# Refining a minibinder against a Salinisphaera GFA family protein

A phenylalanine stands out from a loop of the target, a GFA family protein from Salinisphaera, in a site that also holds several charged side chains and an exposed stretch of backbone. A 70-residue minibinder was modelled against this site and mutated in rounds, each built on the running best and compared with it. All structures and binding changes here come from a computational model, and none was measured.

Target sequence: MIEGGCLCGAVRYAITGPLADIQVCHCHSCQKAQGGPFATNIPVDRSYFEWLGGQAHIRSHESSPGKHRLFCGCCGSPLISRRDDAPQTVRVRAGTLDRAPAVRIAVHAFTAEAVPWWPSGAKAPRFAGPRPKIQR

Starting binder: QVLTLSKKELKRLKKLIDSEDLPPEARDSLRSLYEMGLEKGGITVEIQPSDNEANRRVAEILRRAKYGNQ

Folding the sequences together gives this model.
């Protein structure tokens, strides 16, 4: 069993089945919904997924006909998406899991819509902790 | 590998998902890809190499949907 939830902790969920590897969706809707370069989705059969608490805080946005994006109304964390015509599939945002399970990126979808700036910042400096200040 | 599935190829994908004996992870992955393709009228996927059996089955099923029973 793997648990997850939103940033503020108000909304919690559990997944009791095996986890598929991550599907990255590069489409423009996913970029806007995540505020980033793509969405990271773990597809889960609904029979494996359960809200543990905080359902009163869940808000839903229908981003296209029959497509619902659920997020925490308290902190804004995107949590899952689902479709009316495919009720057995829940797509969980990988970053909302409490622990980093041994999953990896298996598929990139809609790469023609990918942002040009990711991952192509390879020359930017990388820091393991706070950015060093130049003292001297 | 990059694969693009048209609406017709998505129909073949659906039939394969329904008929094949798939590990739960592969089934969930393929259903999700199928549903994304329905929303957009097709789907382009770039498949990462994997030693994972479920991911190998996903790639196999997608290739069969794209190229048929060849």
């Amino acid at each position: 069993m793997i648990e997850g939830g939103c940033l503020c902790g108000a909304v919690r969920y559990a997944i009791t089945g095996p986890l598929a590897d991550i599907q990255v969706c590069h489409c423009h809707s996913c970029q806007k919904a995540q505020g980033g370069p793509f969405a990271t989705n773990i597809p889960v059969d609904r029979s494996y997924f359960e809200w543990l608490g905080g359902q009163a805080h869940i808000r839903s946005h229908e981003s296209s006909p029959g497509k619902h994006r659920l997020f925490c109304g308290c902190c804004g964390s995107p949590l899952i998406s689902r479709r009316d015509d495919a009720p057995q599939t829940v797509r969980v945002r990988a970053g909302t899991l409490d622990r980093a399970p041994a999953v990896r990126i298996a598929v990139h979808a809609f790469t023609a819509e990918a942002v040009p700036w990711w991952p192509s910042g390879a020359k930017a400096p990388r820091f393991a902790g706070p950015r060093p200040k130049i003292q001297r | 590998q990059v694969l693009t599935l048209s609406k017709k190829e998505l129909k073949r994908l659906k039939k394969l998902i329904d008929s094949e004996d798939l590990p739960p992870e592969a089934r969930d992955s393929l259903r999700s890809l199928y549903e994304m393709g329905l929303e957009k009228g097709g789907i382009t996927v770039e498949i990462q190499p994997s030693d994972n059996e479920a991911n190998r089955r996903v790639a196999e099923i997608l290739r069969r949907a794209k190229y048929g029973n060849q």

The binder's second helix lay across the site, while its second strand and the following loop paired with the target's backbone at Ala106, His108 and that phenylalanine, Phe110. Mutations always refer to the binder.

## 1. Pro24→Thr/Arg27→Tyr/Pro49→Gln

In the binder's second helix, Pro24 rested on target Pro18 and Arg27 formed a salt bridge with target Asp45. Pro49, in a loop, grazed target Arg104. Predicted binding was much weaker after these mutations.

Thr24 touched the target's Pro18 and Tyr48, but Tyr27 and Gln49 found no stable partners. The lost charge pair may have mattered, as may the removal of prolines that restrained the backbone.

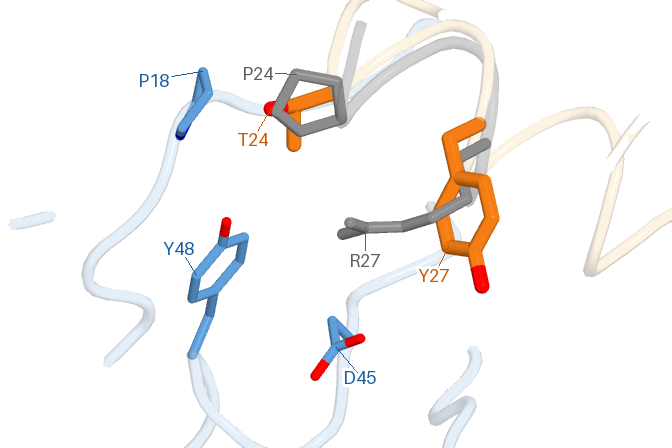
Pro24→Thr/Arg27→Tyr near target Pro18, Asp45 and Tyr48, with old side chains in gray, new ones in orange and target residues in blue. Dashes in these pictures mark polar contacts in a single prediction; a bond that most other predictions lack is treated as absent in the text.

## 2. Arg31→Ala/Met36→Phe

Binder Arg31 also paired with target Asp45, and Met36, further along the helix, lay against target Phe110. The calculation strongly disfavored the variant.

The model could not place it reliably, so its contacts are unknown. Alanine cannot form a salt bridge, and a rigid ring adapts less readily than methionine; either could have contributed.

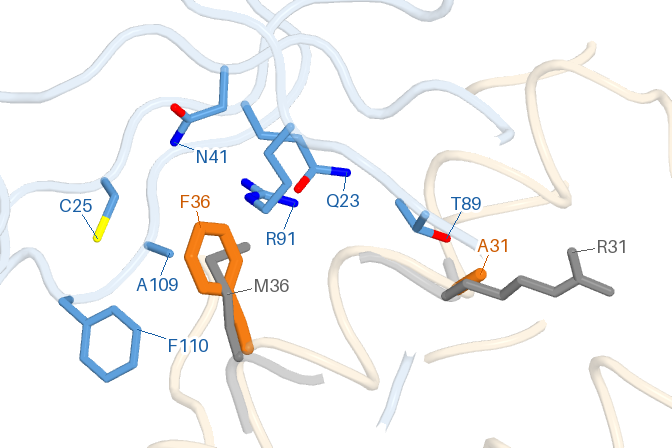
Arg31→Ala/Met36→Phe with target residues including Thr89, Arg91 and Phe110.

## 3. Asp28→Ala/Met36→Phe/Glu46→Tyr

Binder Asp28 touched the target's Pro43 and Asp45, putting like charges close together. Met36 met target Phe110, and Glu46, in the strand, shared a backbone hydrogen bond with target His108. The combination was predicted to impair binding.

Ala28 touched target Pro43 and Val44, Phe36 reached Cys25, Arg91 and Phe110, and Tyr46 leaned on His108 without the backbone bond. Binder Glu39 lost its hydrogen bond to target Ser64. Relieving the repulsion apparently did not offset such losses.

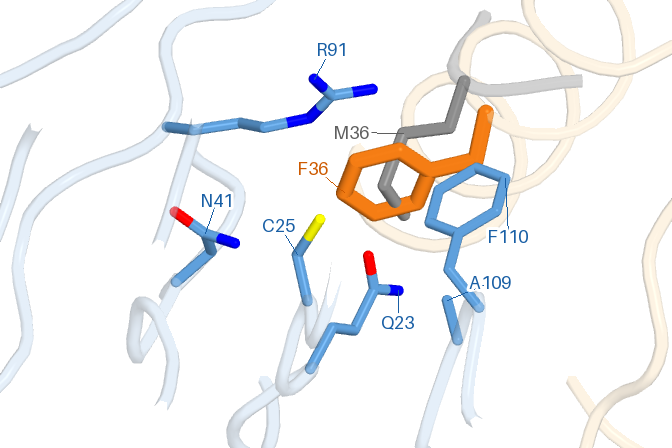
Met36→Phe among target residues including Cys25, Arg91 and Phe110.

## 4. Leu33→Trp/Glu35→Gln

Binder Leu33 sat against target Gln23. Glu35 touched target Ala86, hydrogen-bonded to Thr89 and formed a salt bridge with Arg91. This pair was predicted to be damaging.

Trp33 extended to the target's Val107, Ala109 and Phe110, while Gln35 bonded to Asp85 instead of its former partners. The binder shifted, pulling its Glu25 off target Pro18 and Ala20. The bulky indole may have made room for itself by displacing the helix.

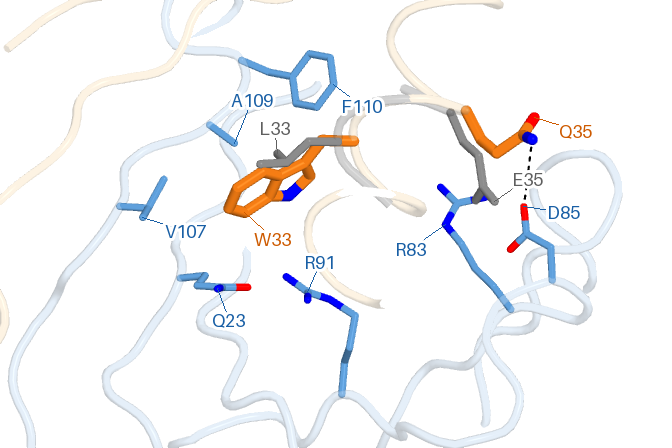
Leu33→Trp/Glu35→Gln, with the old binder laid onto the new pose, near target residues including Gln23, Asp85 and Phe110.

## 5. Asp28→Ala/Glu46→Tyr/Gln48→Asp

Binder Asp28 lay by target Pro43 and Asp45, and Glu46 paired with the backbone of target His108. Gln48, just beyond the strand, made a backbone bond to target Ala106 and touched Ala106 and His108. Predicted binding was weaker.

Ala28 again met target Pro43 and Val44, and Tyr46 lay on His108, keeping its backbone bond. Asp48 gained a salt bridge to target Arg104 but left His108, and binder Glu35 lost its bond to target Thr89. These exchanges do not clearly explain the decline.

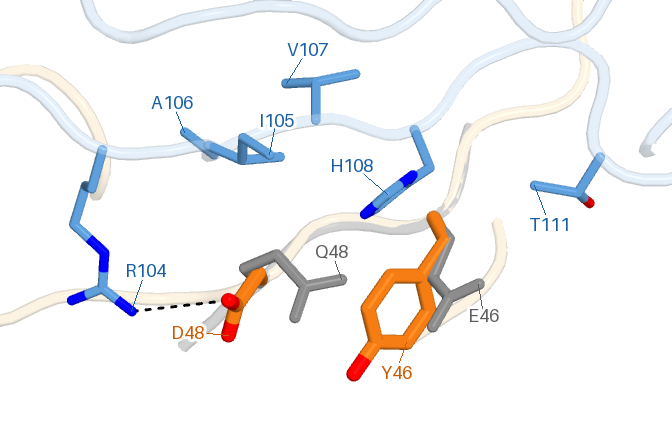
Glu46→Tyr/Gln48→Asp beside target residues including Arg104, Ala106 and His108.

## 6. Glu25→Val/Gln48→Thr/Asn52→His

Binder Glu25 covered target Pro18 and Ala20, Gln48 lay along target Ala106 and His108, and Asn52, in a loop, only brushed target Asp21. The calculation disfavored these mutations by a wide margin.

No dependable binding arrangement emerged. Valine and threonine are shorter than the residues they replaced and branch near the backbone, so lost reach is one possible cause.

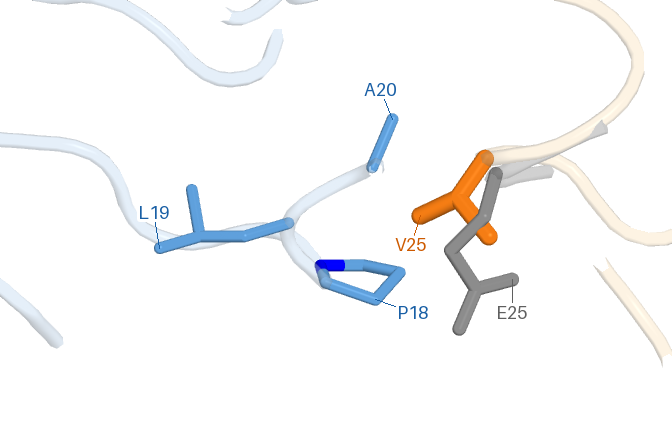
Glu25→Val, with the variant laid onto the earlier design's pose, near target Pro18, Leu19 and Ala20.

## 7. Glu25→Asp/Ser32→Ala

Binder Glu25 rested on target Pro18 and Ala20. Ser32, in mid-helix, touched target Pro43 and hydrogen-bonded to Gln23 and Arg91. The variant was predicted to impair binding severely.

Its placement was uncertain. Alanine lacks the hydroxyl with which serine can satisfy polar neighbors inside an interface, a plausible cost, although the shortening at position 25 cannot be excluded.

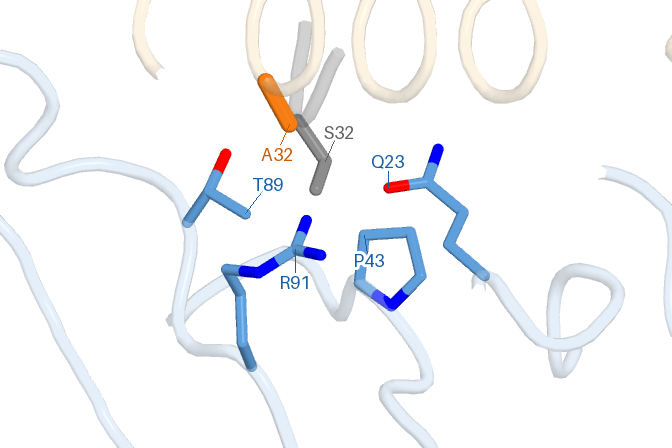
Ser32→Ala with target Gln23, Pro43, Thr89 and Arg91.

## 8. Glu39→Asp/Val45→Ala

Binder Glu39, late in the helix, hydrogen-bonded to target Ser64 and formed salt bridges with Lys67 and Arg83. Val45, in the strand, pressed on target Val107. Predicted binding was much stronger, and this variant became the running best.

Asp39 kept the same partners, while Ala45 made only glancing contact with the target's Val107, His108 and Ala109. Binder Arg27 gained a hydrogen bond to target Tyr48, and binder Asp28 one to the backbone of target Asp45. The smaller side chains may have let the binder settle more comfortably, though neither was tested alone.

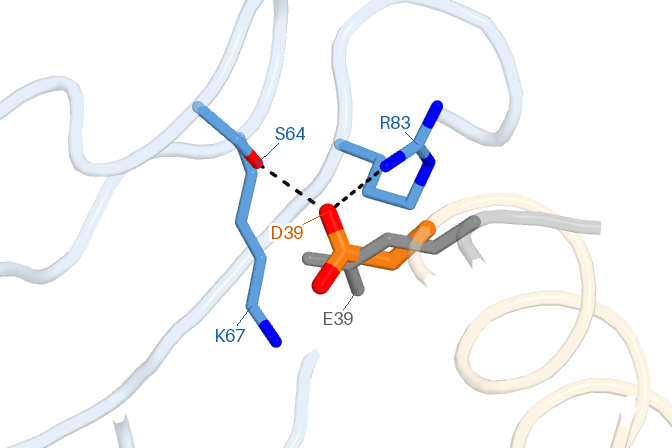
Glu39→Asp with target Ser64, Lys67 and Arg83.

## 9. Leu33→Glu/Asp39→Tyr

Binder Leu33 adjoined target Gln23, and the newly adopted Asp39 engaged target Ser64, Lys67 and Arg83. These mutations were predicted to be highly damaging.

The model gave no trustworthy complex. Tyrosine would remove the negative charge facing a basic patch, while glutamate would introduce a charge where a hydrophobic side chain had been.

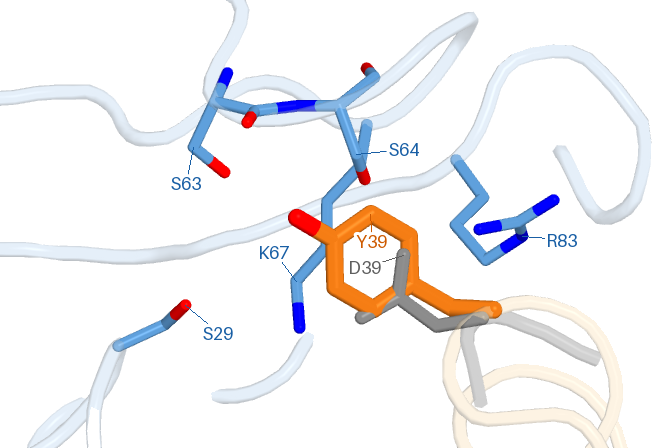
Asp39→Tyr, with the variant laid onto the earlier design's pose, near target residues including Ser64, Lys67 and Arg83.

## 10. Met36→Glu/Ala45→Leu

In the running best, binder Met36 nestled among target Gln23, Cys25, Ala109 and Phe110, and Ala45 skimmed target Val107 to Ala109. The calculation heavily disfavored the pair.

Glu36 formed salt bridges with target Lys67 and Arg91 and still touched Phe110, but left Gln23, Cys25 and Ala109. Leu45 pressed on target Val107 and Ala109, and binder Arg27 lost target Asp45 and Tyr48. A charge in a largely nonpolar niche, or renewed bulk on the strand, may have unseated the helix.

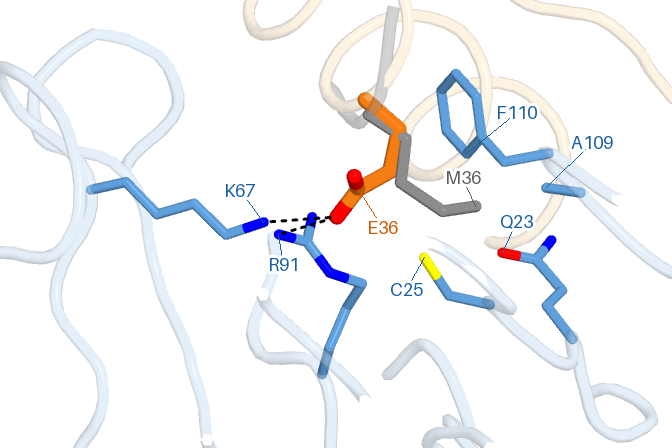
Met36→Glu with target residues including Lys67, Arg91 and Phe110.

## 11. Ile43→Phe/Glu46→Thr/Gln48→Trp

Along the binder's strand, Ile43 touched target Phe110, and Glu46 both bonded to and lay against target His108. Gln48 engaged target Ala106 and His108. Predicted binding was far weaker.

Phe43 stayed on target Phe110, and Thr46 kept only the backbone bond. Trp48 touched the same target residues as glutamine but lost the backbone bond to Ala106. The larger rings may have disturbed the pairing of the chains.

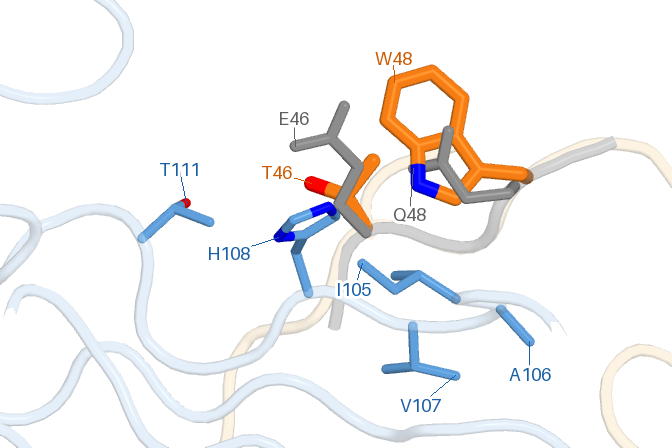
Glu46→Thr/Gln48→Trp beside target residues including Ala106 and His108.

## 12. Glu35→Met/Met36→Ile

Binder Glu35 touched target Arg83 and Ala86 and made polar contacts with Thr89 and Arg91, while Met36 filled its niche beside target Phe110. The mutations were predicted to impair binding greatly.

Met35 spread over the target's Arg82, Arg83, Ala86, Thr89 and Arg91 without polar bonds. Ile36 touched target Arg91 and Phe110 but no longer reached Gln23, Cys25 or Ala109, and binder Arg27 again lost its partners. A shorter, branched residue probably filled the niche less well.

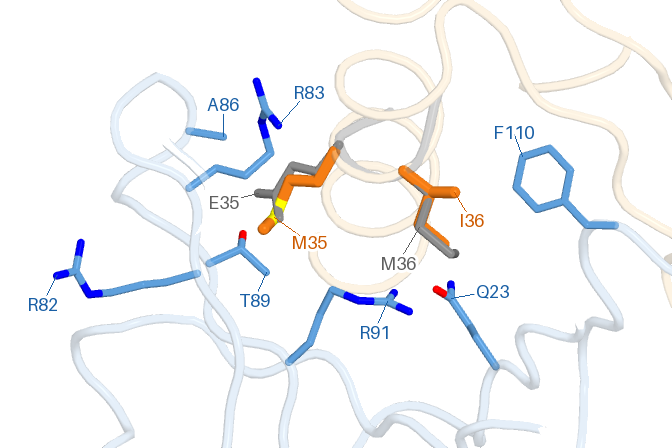
Glu35→Met/Met36→Ile with target residues including Arg83, Thr89, Arg91 and Phe110.

## 13. Glu25→Ala/Glu46→Tyr

Binder Glu25 spanned target Pro18 and Ala20, and Glu46 ran alongside target His108. The variant was strongly disfavored by the calculation.

Ala25 retained target Ala20 but lost Pro18, while Tyr46 preserved the contacts with His108. Reduced reach at position 25 may have contributed, but such modest differences explain little of so large a drop.

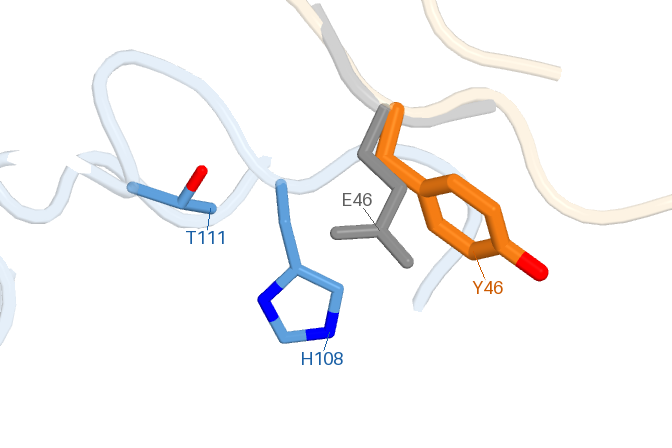
Glu46→Tyr with target His108 and Thr111.

## 14. Glu35→Arg/Leu38→Phe

Binder Glu35 was paired with target Arg91 and lay close to Arg83. Leu38, a helical turn away, scarcely reached target Arg83 and Asp85. The pair was predicted to be very damaging.

The binder's position could not be established. Arg35 would bring a positive charge up against the target's arginines, making repulsion a reasonable suspect, and Phe38 would add bulk nearby.

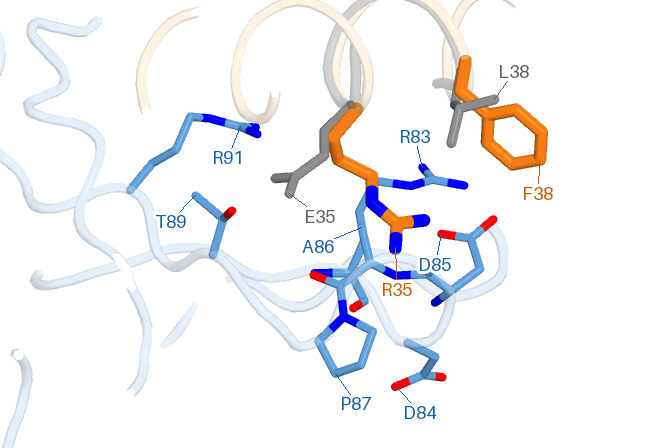
Glu35→Arg/Leu38→Phe, with the variant laid onto the earlier design's pose, near target residues including Arg83, Asp85 and Arg91.

## 15. Lys40→Gly/Gln48→Asn

Binder Lys40, at the end of the helix, lay on target Phe110 and formed a salt bridge with Glu113. Gln48 held target Ala106 and His108. Predicted binding became much weaker.

Gly40 made no lasting contact, and Asn48 only grazed target Ala106, without the backbone bond. Binder Asp39 traded its link to target Ser64 for one to Arg91. Shortening both side chains seems to have loosened the grip on the target's Ala106 to Glu113 stretch.

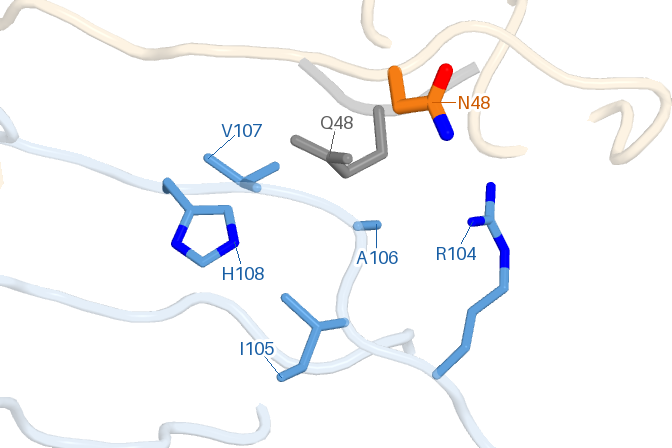
Gln48→Asn beside target residues including Ala106 and His108.

## 16. Arg31→Lys/Leu38→Asn

Binder Arg31 paired with target Asp45 and touched Gln88, while Leu38 lay at the fringe of target Arg83 and Asp85. The calculation sharply disfavored these mutations.

No reliable complex was predicted. Lysine keeps the charge but lacks arginine's broad hydrogen-bonding group, and asparagine is a poorer helix former than leucine, so either might be responsible.

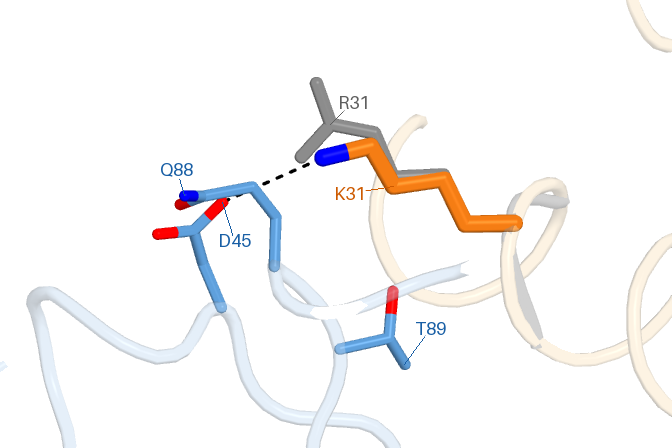
Arg31→Lys with target Asp45, Gln88 and Thr89.

## 17. Arg31→His/Glu46→Ser

Binder Arg31 linked target Asp45 and Gln88, and Glu46 contacted target His108 through both backbone and packing. The variant was predicted to impair binding.

His31 hydrogen-bonded to target Gln88 and touched Thr89, but the salt bridge was gone. Ser46 kept only its backbone bond, and binder Arg27 lost target Tyr48. The new neutral contacts probably did not make up for the charge pair and lost packing.

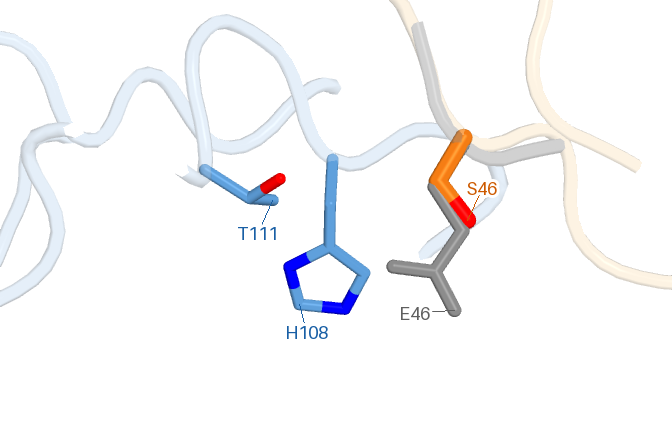
Glu46→Ser with target His108 and Thr111.

## 18. Glu25→Lys/Glu35→Val/Asp39→Glu

Binder Glu25 lay over target Pro18 and Ala20, Glu35 bonded to target Thr89 and Arg91, and Asp39 engaged target Ser64, Lys67 and Arg83. The combination was predicted to be advantageous and became the running best.

Lys25 added target Leu19 to its contacts, perhaps because its long hydrocarbon stem suits that nonpolar loop. Val35 fitted against target Arg83 and Thr89, and the restored Glu39 paired only with Lys67. Better packing may have outweighed the lost polar bonds, but no single mutation can be credited.

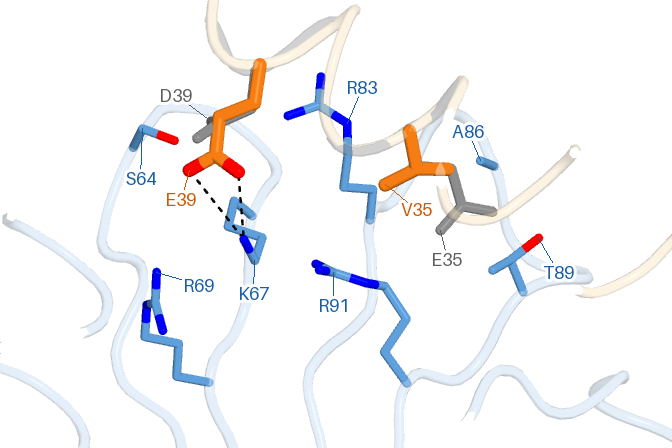
Glu35→Val/Asp39→Glu with target residues including Lys67, Arg83, Thr89 and Arg91.

## The resulting design

The overall best came from round 18 and differed from the start by Glu25→Lys/Glu35→Val/Val45→Ala. Its interface was modelled with confidence, and its predicted binding was much stronger than the starting binder's.

Final binder: QVLTLSKKELKRLKKLIDSEDLPPKARDSLRSLYVMGLEKGGITAEIQPSDNEANRRVAEILRRAKYGNQ

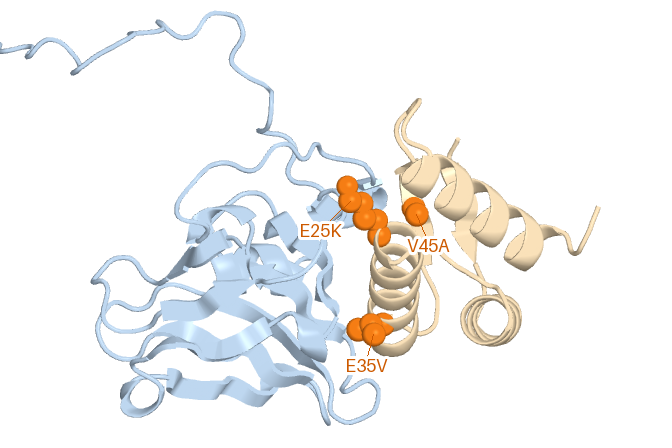
The final complex, with the target in pale blue, the binder in pale orange and side chains that differ from the start as orange spheres.

## What this target wants from a binder

Because mutations always came in groups, these preferences are inferences. Along the binder's helix, the predictions favor a long side chain at position 25 over target Pro18 to Ala20, Arg27 near target Tyr48, and Arg31 facing target Asp45. They favor a small hydroxyl at 32 for target Gln23 and Arg91, leucine at 33, and flexible methionine at 36 beside target Phe110. Position 35 can do without its salt bridge, as compact valine showed. Position 39 suits an acid of either length near target Lys67, and Lys40 serves both target Phe110 and Glu113.

Along the strand, the predictions favor intact backbone pairing from binder positions 44, 46 and 48 to target Phe110, His108 and Ala106, with Ile43, a small residue at 45, Glu46 and Gln48. They argue against aromatic replacements in the closely fitted helix and strand, arginine at 35, and shortened side chains at 25, 36, 40 and 48. A new salt bridge or broader contact was often not enough when existing interactions were lost with it.